User: The target is ketosteroid isomerase from Burkholderiales: MDAQENKRLIMEGYQMFQKGDIPQLLESYQEDALWIEPEVDNVPFSGLHKGKAAIARFFKELDEAAQALRFEPKDIIAEGDKVVVTGEATWLVRQTGRTYDSPWVHVFTIRDGKVVRFQDYHDTAAGEKAYRPGQPGQATTGASLHH

The starting minibinder is: PPLKDDLTDGEWEAYLEQQLKEIDEAWEEVAAEIEAYEAEQRANGEEPDEDEIFARQGEVLGQAAVNLA

Predicted complex (target, then binder):
Amino acid sequence: MDAQENKRLIMEGYQMFQKGDIPQLLESYQEDALWIEPEVDNVPFSGLHKGKAAIARFFKELDEAAQALRFEPKDIIAEGDKVVVTGEATWLVRQTGRTYDSPWVHVFTIRDGKVVRFQDYHDTAAGEKAYRPGQPGQATTGASLHH
Amino acid sequence: PPLKDDLTDGEWEAYLEQQLKEIDEAWEEVAAEIEAYEAEQRANGEEPDEDEIFARQGEVLGQAAVNLA
Repeated sequence: MDAQENKRLIMEGYQMFQKGDIPQLLESYQEDALWIEPEVDNVPFSGLHKGKAAIARFFKELDEAAQALRFEPKDIIAEGDKVVVTGEATWLVRQTGRTYDSPWVHVFTIRDGKVVRFQDYHDTAAGEKAYRPGQPGQATTGASLHH
Repeated sequence: PPLKDDLTDGEWEAYLEQQLKEIDEAWEEVAAEIEAYEAEQRANGEEPDEDEIFARQGEVLGQAAVNLA
């Protein structure tokens, strides 16, 4: 696969993600693909997820835990079997009522037209603070209830 | 976007339905723009620039929040 075909595959994936069509998104993934999130305290879906079933559970847990208020892919770079996408997101954490902004980077490894590995990098300090248990309306943590 | 917890289930479903409609319309519009761009390039004996196509698609990706429902 050339780099431009790999870019198109990933862009189509973000379109499916934008629509919340996770089953269609996962059609571009190998059955045993790795989906890697940073390990973050108090975030139950952090860490490694192997295989489409585990990845689908990750998306379900993410949806239960948070609402995406903004999710903006910005730059896409492809070389060899790698695609790297940079972007920004804003998340509302449902249980704490806090929001956080995070830049992110996604690294995809693609073989034979399928994603075999996805790795997410983001601001884990912001996420950890937003997920930390506490009373809504407390101003002492630095997290915001409004955005 | 409105917060899900501020809405009834019915209000949230109506919001999601409207958002998906707007997203589909935006993708239809950009697909038509890309088709016209590609036709113009081929009429001039040139290959379409994939970076130009990506930039147009990226604008649509940035217009709406992700919904995982």

Reply: Every structure and binding effect here is a computed prediction, presumably a reasonable guess but not a measurement.

User: Binder A65 grazes target Q18 and A68, while L68 rests against target F17, L62 and D63. Would an A65R/L68F mutant bind more weakly than the start, or more strongly?

Reply: More weakly, the prediction says, and no reliable pose emerges. Phenylalanine may fit the leucine's site poorly, but the arginine could also be responsible.

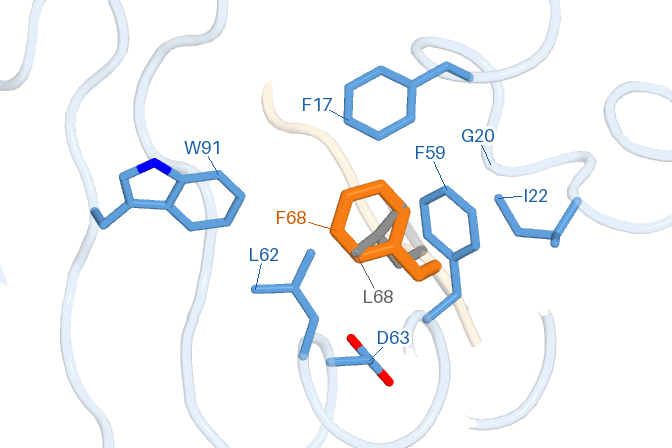
L68F is shown with the old side chain gray, the new one orange, and target residues including F17, L62 and D63 blue. Dashes in these pictures mark polar contacts in a single prediction; only those that persist from model to model count as bonds in the text.

User: Binder F54, in helix 2, lies against target M11 and I76. Would F54H disrupt binding?

Reply: Yes, predicted binding is severely disrupted, with no dependable pose. That greasy patch probably suits a nonpolar ring better than polar histidine.

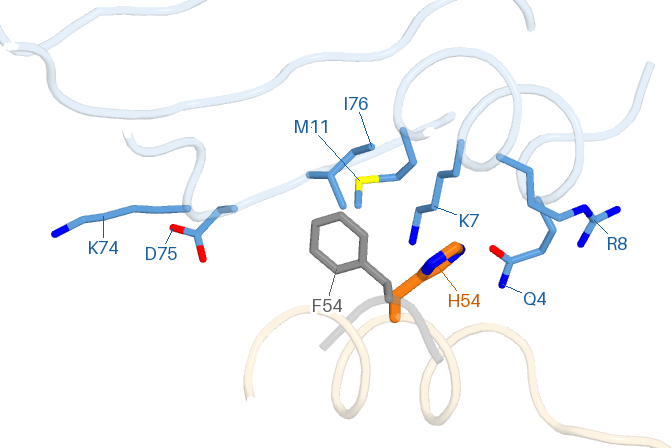
F54H is overlaid on the parent's pose beside target M11 and I76.

User: Binder L61 touches target M11, Y14 and P73, and V66 touches target F17. Predict the effect of L61D/V66K on complex formation.

Reply: It is predicted to be strongly disfavoured, and the binder's placement becomes uncertain. Both mutations put charges at hydrophobic contacts, where shedding water is likely costly.

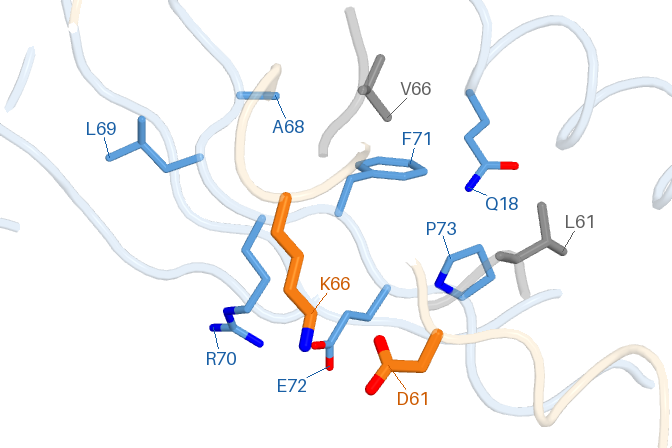
L61D and V66K are overlaid on the parent's pose near target Q18, F71 and P73.

User: Binder E50 touches target Q4 and forms a salt bridge with R8. How would you characterise the impact of E50R, plus F54D at the M11/I76 patch, on the bound state?

Reply: The modelled bound state is greatly destabilised, with no clear pose. Arginine may repel target R8, and aspartate presumably cannot replace the ring's packing.

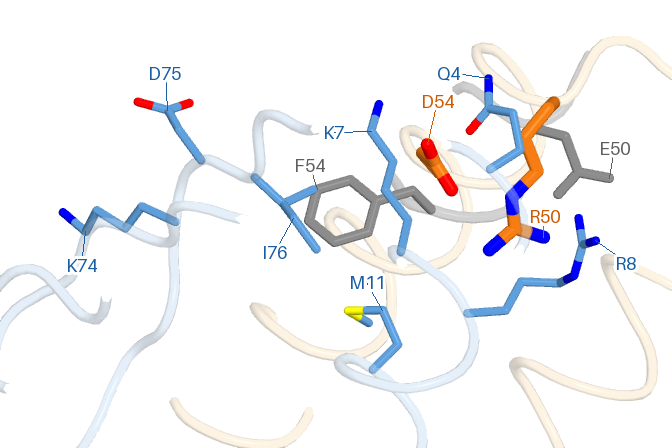
E50R and F54D are overlaid on the parent's pose near target R8, M11 and I76.

User: Binder K4 makes a backbone hydrogen bond to target Q67 and sits near positive R94. Would K4R, with L68P beside target F17, bind more weakly or more strongly?

Reply: Much weaker binding is expected. No trustworthy pose remains, though proline might both remove packing and distort the loop.

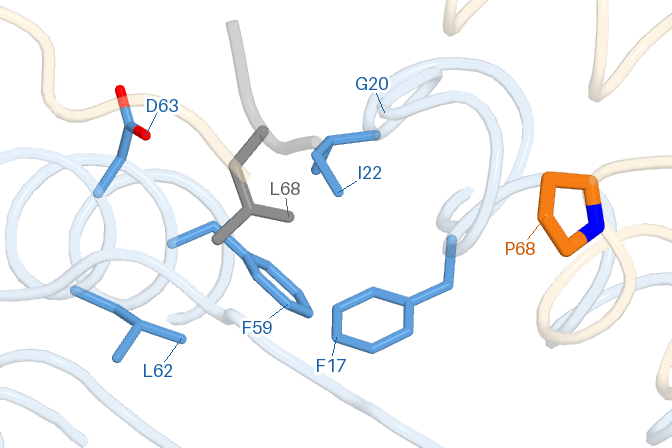
L68P is overlaid on the parent's pose near target F17 and L62.

User: Binder D5 only brushes target R94. Would D5P, with F54W at the M11/I76 patch, disrupt binding?

Reply: Yes, severely, in the prediction. Without a credible pose, a stiffened loop and an oversized ring are both possible causes.

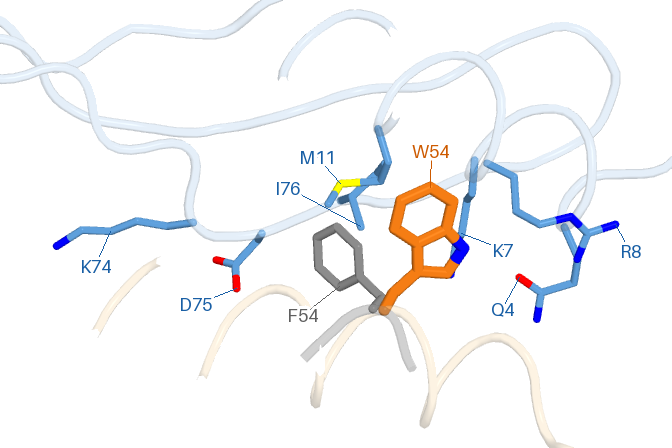
F54W is overlaid on the parent's pose beside target M11 and I76.

User: Binder L3 leans on target L92, and L68 on target F17, L62 and D63. Predict how L3Q/L68V affects complex formation.

Reply: It is predicted to be heavily disfavoured, leaving the pose unresolved. Polar glutamine and shorter valine may loosen both ends of the binder.

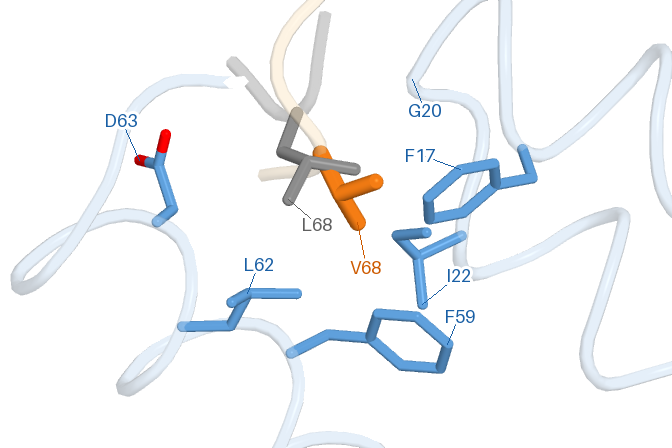
L68V is shown with target F17, L62 and D63.

User: Binder V66 and L68 both contact target F17. What does V66Q/L68Y do to the bound state?

Reply: The computed bound state is sharply destabilised and has no convincing geometry. Added polarity around F17 is a plausible cause.

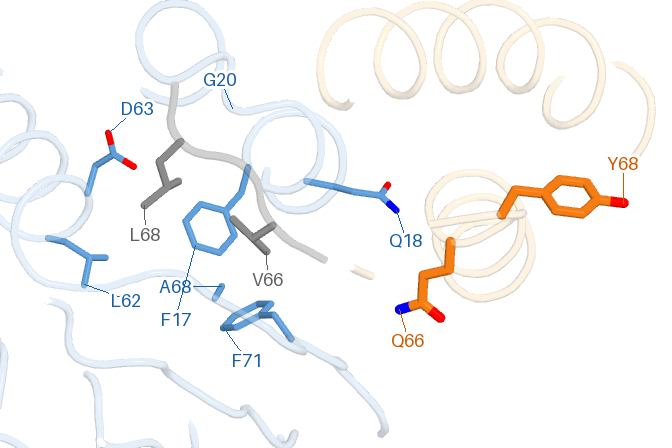
V66Q and L68Y are overlaid on the parent's pose near target F17, L62 and F71.

User: Binder A64 has only glancing contact with target Q18. Would A64F bind more weakly or more strongly than the parent, still the starting design?

Reply: More strongly, by prediction, so this mutant becomes the parent. F64 also just skims Q18, so the contacts don't explain the gain.

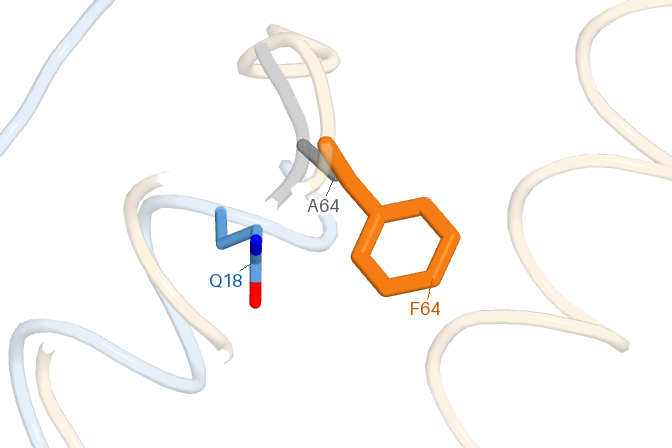
A64F is shown beside target Q18.

User: Binder G58 hardly reaches target M11 and P73, and E59 has no lasting contact. Would G58F/E59A disrupt binding?

Reply: No, it enhances predicted binding, and both mutations carry forward. F58 spreads across target M11, P73, K74, D75 and I76, while A59 stays uninvolved. Binder F54 shifts from target K74 and D75 toward K7 and R8, and binder L61 leaves M11. The new ring probably fills space that glycine left empty, though E59A may contribute.

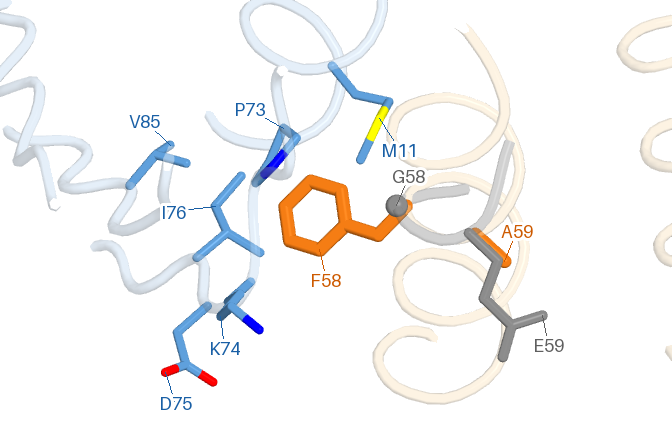
G58F and E59A are shown with target M11, P73 and I76.

User: Binder F54 now contacts target K7, R8, M11 and I76. Predict the effect of F54W alone on complex formation.

Reply: It is predicted to be essentially unaffected, so the parent stays. Tryptophan keeps those contacts. Salt bridges to target K7 and R8 disappear, perhaps offset by binder L61 regaining M11 and V66 forming a backbone hydrogen bond with target A68. This tolerance casts suspicion on D5P in the earlier pair, although the parent differed.

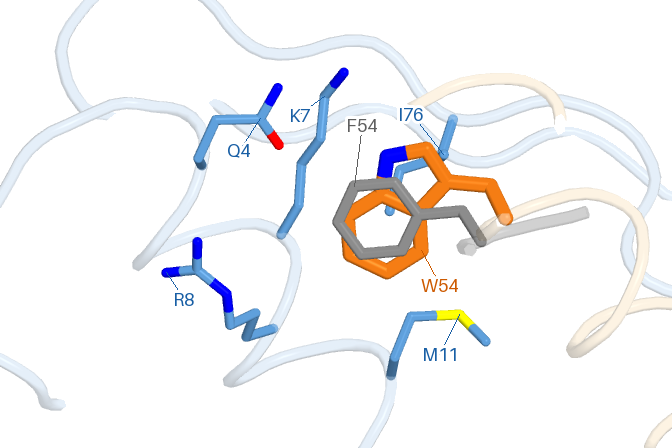
F54W is shown with target K7, R8, M11 and I76.

User: Binder L61 nestles against target Y14, Q18 and P73, with a backbone hydrogen bond to Q18. How does L61S affect the bound state?

Reply: The modelled bound state is destabilised. Serine keeps the hydrogen bond and the P73 contact, but seems too small to cover Y14 and Q18.

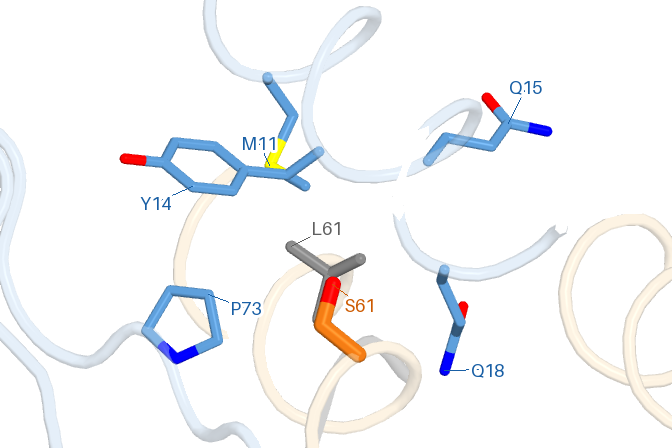
L61S is shown with target Y14, Q18 and P73.

User: Would F54H at the target's M11/I76 patch, with L68H at its F17/L62 patch, bind more weakly than the parent, or more strongly?

Reply: Far weaker binding is predicted, with no reliable pose. Histidine is probably too polar at 54, as before, and the share due to L68H is unclear.

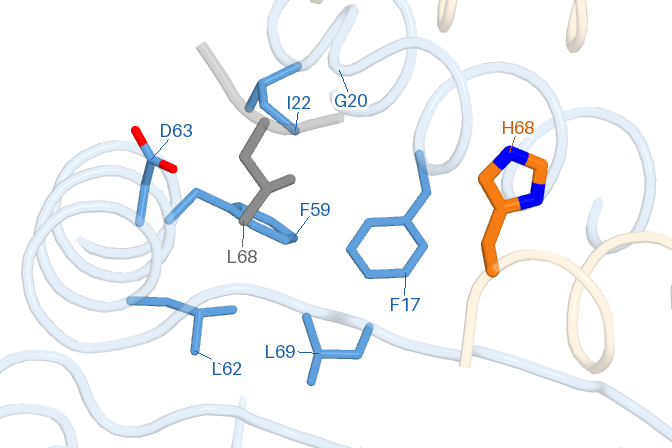
L68H is overlaid on the parent's pose near target F17 and L62.

User: Binder L3 touches target L92, while binder L16, in helix 1, has no consistent partner. Would L3Y/L16R disrupt binding?

Reply: No, computed binding improves, making this the parent. Y3 spans target L69 and L92, and R16 grazes target K19. Salt bridges also appear from binder K4 to target D63 and from binder D5 to target R94. Tyrosine may seat the N-terminal loop better, but its effect isn't isolated.

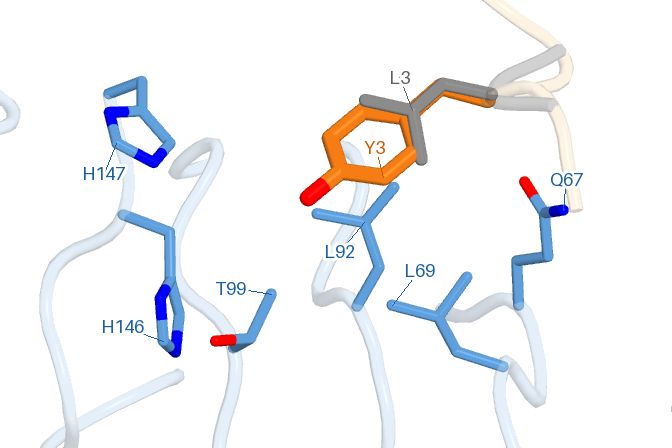
L3Y is shown with target L69 and L92.

User: Binder N67 makes backbone hydrogen bonds with target Q18 and G20, and L68 meets target F17, L62 and D63. Predict how N67V/L68A affects complex formation.

Reply: It is predicted to be disfavoured. Valine preserves the backbone bonds, but alanine scarcely reaches target G20 and D63, so lost leucine packing is the likelier cause.

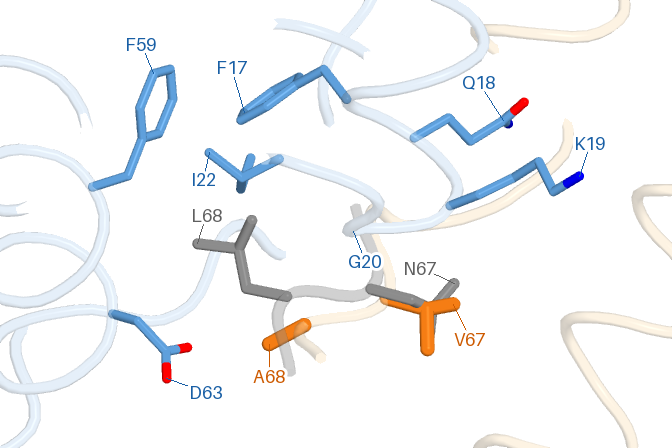
N67V and L68A are shown with target F17, G20 and D63.

User: Binder I23 sits against target Q18 and K19, and G62 brushes target F71 and E72. How would you characterise the bound state with I23P/G62E?

Reply: It is greatly destabilised in the prediction. P23 retains only a trace of contact with Q18, E62 presses against negative target E72, and several N-terminal contacts vanish. Proline straining helix 1 and charge repulsion could both contribute.

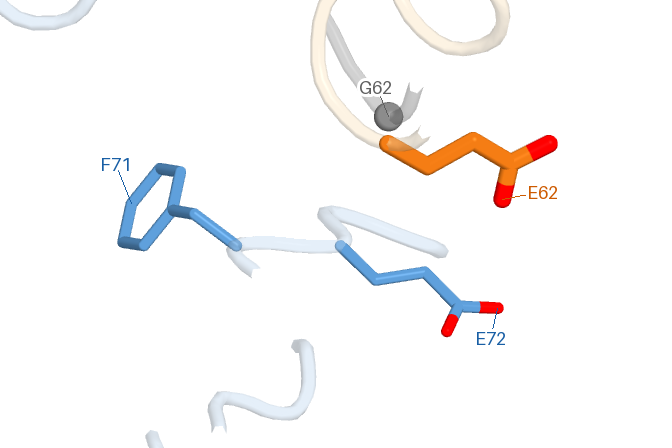
G62E is shown with target F71 and E72.

User: Binder Y3 covers target L69 and L92, and K4 bonds with target D63 and Q67. Would Y3L/K4R bind more weakly or more strongly?

Reply: More weakly, as modelled. Leucine keeps only L92, and arginine retains the Q67 bond and lies against target R94. The loop's salt bridges to D63 and R94 are lost. This fits a role for tyrosine, though K4R confounds the comparison.

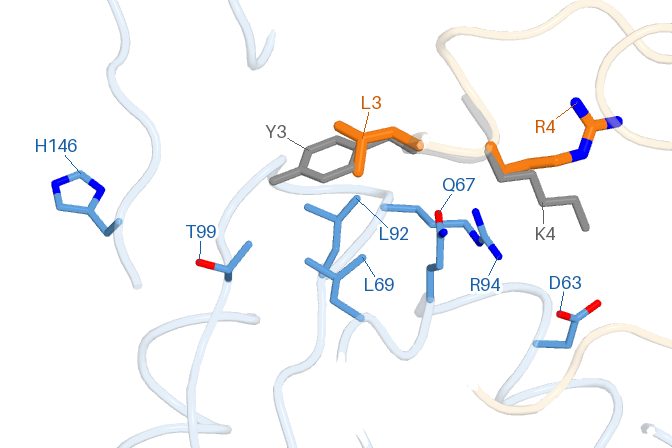
Y3L and K4R are shown with target D63, L69, L92 and R94.

User: Binder I23 contacts target Q18 and K19, and F58 covers target M11 and P73 through I76. Would I23H/F58Y disrupt binding?

Reply: Yes, predicted binding suffers badly. H23 keeps its packing and hydrogen-bonds to Q18, but binder W27 and V60 lose their bonds to it. Y58 loses target D75 and I76, and binder F54 also leaves I76. Competition for Q18 or a poorly accommodated hydroxyl could be responsible.

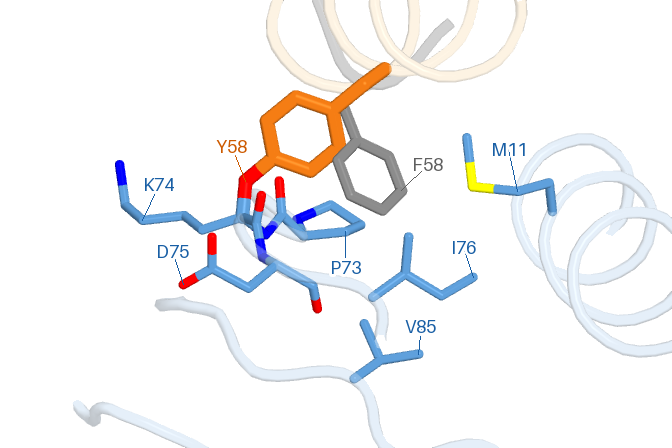
F58Y is shown with target M11, P73 and I76.

User: Binder P2 has a backbone hydrogen bond to target Q67, and D24 a salt bridge with target K19. Predict the effect of P2S/D24P on complex formation.

Reply: It is predicted to be strongly disfavoured. Both positions lose steady contact and the pose shifts, with binder W12 replacing P1 against target L69. Proline removes the charge and may also kink helix 1.

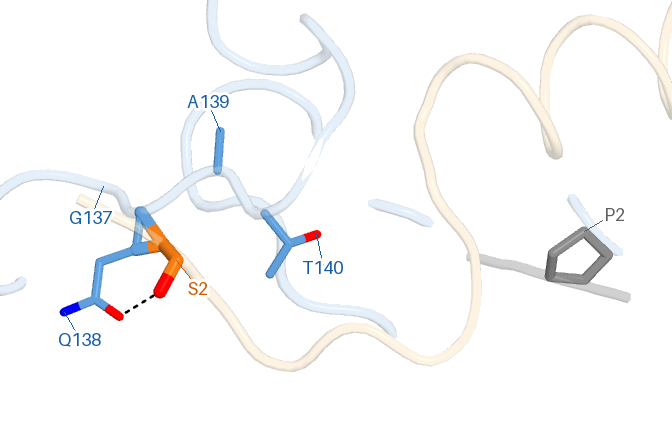
P2S is shown near target Q138, A139 and T140, with the parent overlaid on the mutant's pose.

User: Which design comes out best, and what does this target want from a binder?

Reply: The best carries L3Y, L16R, G58F, E59A and A64F, and is predicted to bind far better than the start: PPYKDDLTDGEWEAYREQQLKEIDEAWEEVAAEIEAYEAEQRANGEEPDEDEIFARQFAVLGQFAVNLA

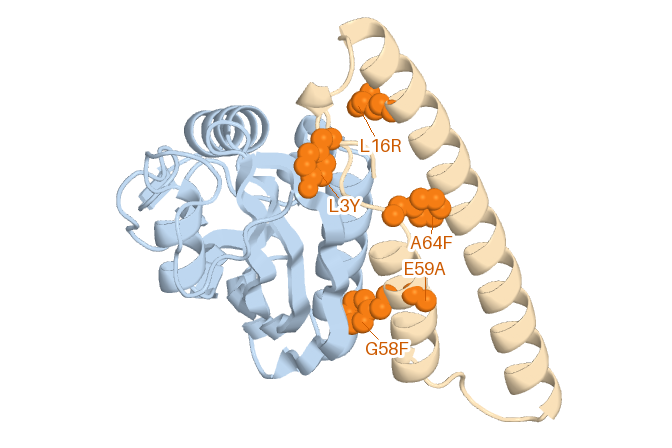
The final complex shows the target in pale blue and the binder in pale orange, with mutated side chains as orange spheres.

The predictions favour a hydrophobic face on binder helix 2: phenylalanine or, in a suitable background, tryptophan at 54, and phenylalanine at 58, both over target M11 and I76, plus leucine at 61 against target Y14 and P73. In the binder's loops, they favour nonpolar V66 and L68 around target F17, and Y3 across target L69 and L92. Binder F64 helps for unclear reasons.

Around this packing, binder I23 and W27 engage target Q18, while binder K4, D5, D24, E50 and D51 pair with target D63, R94, K19, R8 and K7, respectively.

The clearest things to avoid are histidine at 54 and a small polar residue at 61. Paired mutations also argue, less directly, against replacing L68, adding a hydroxyl at 58, placing proline in helix 1, or facing target R8 or E72 with a like charge.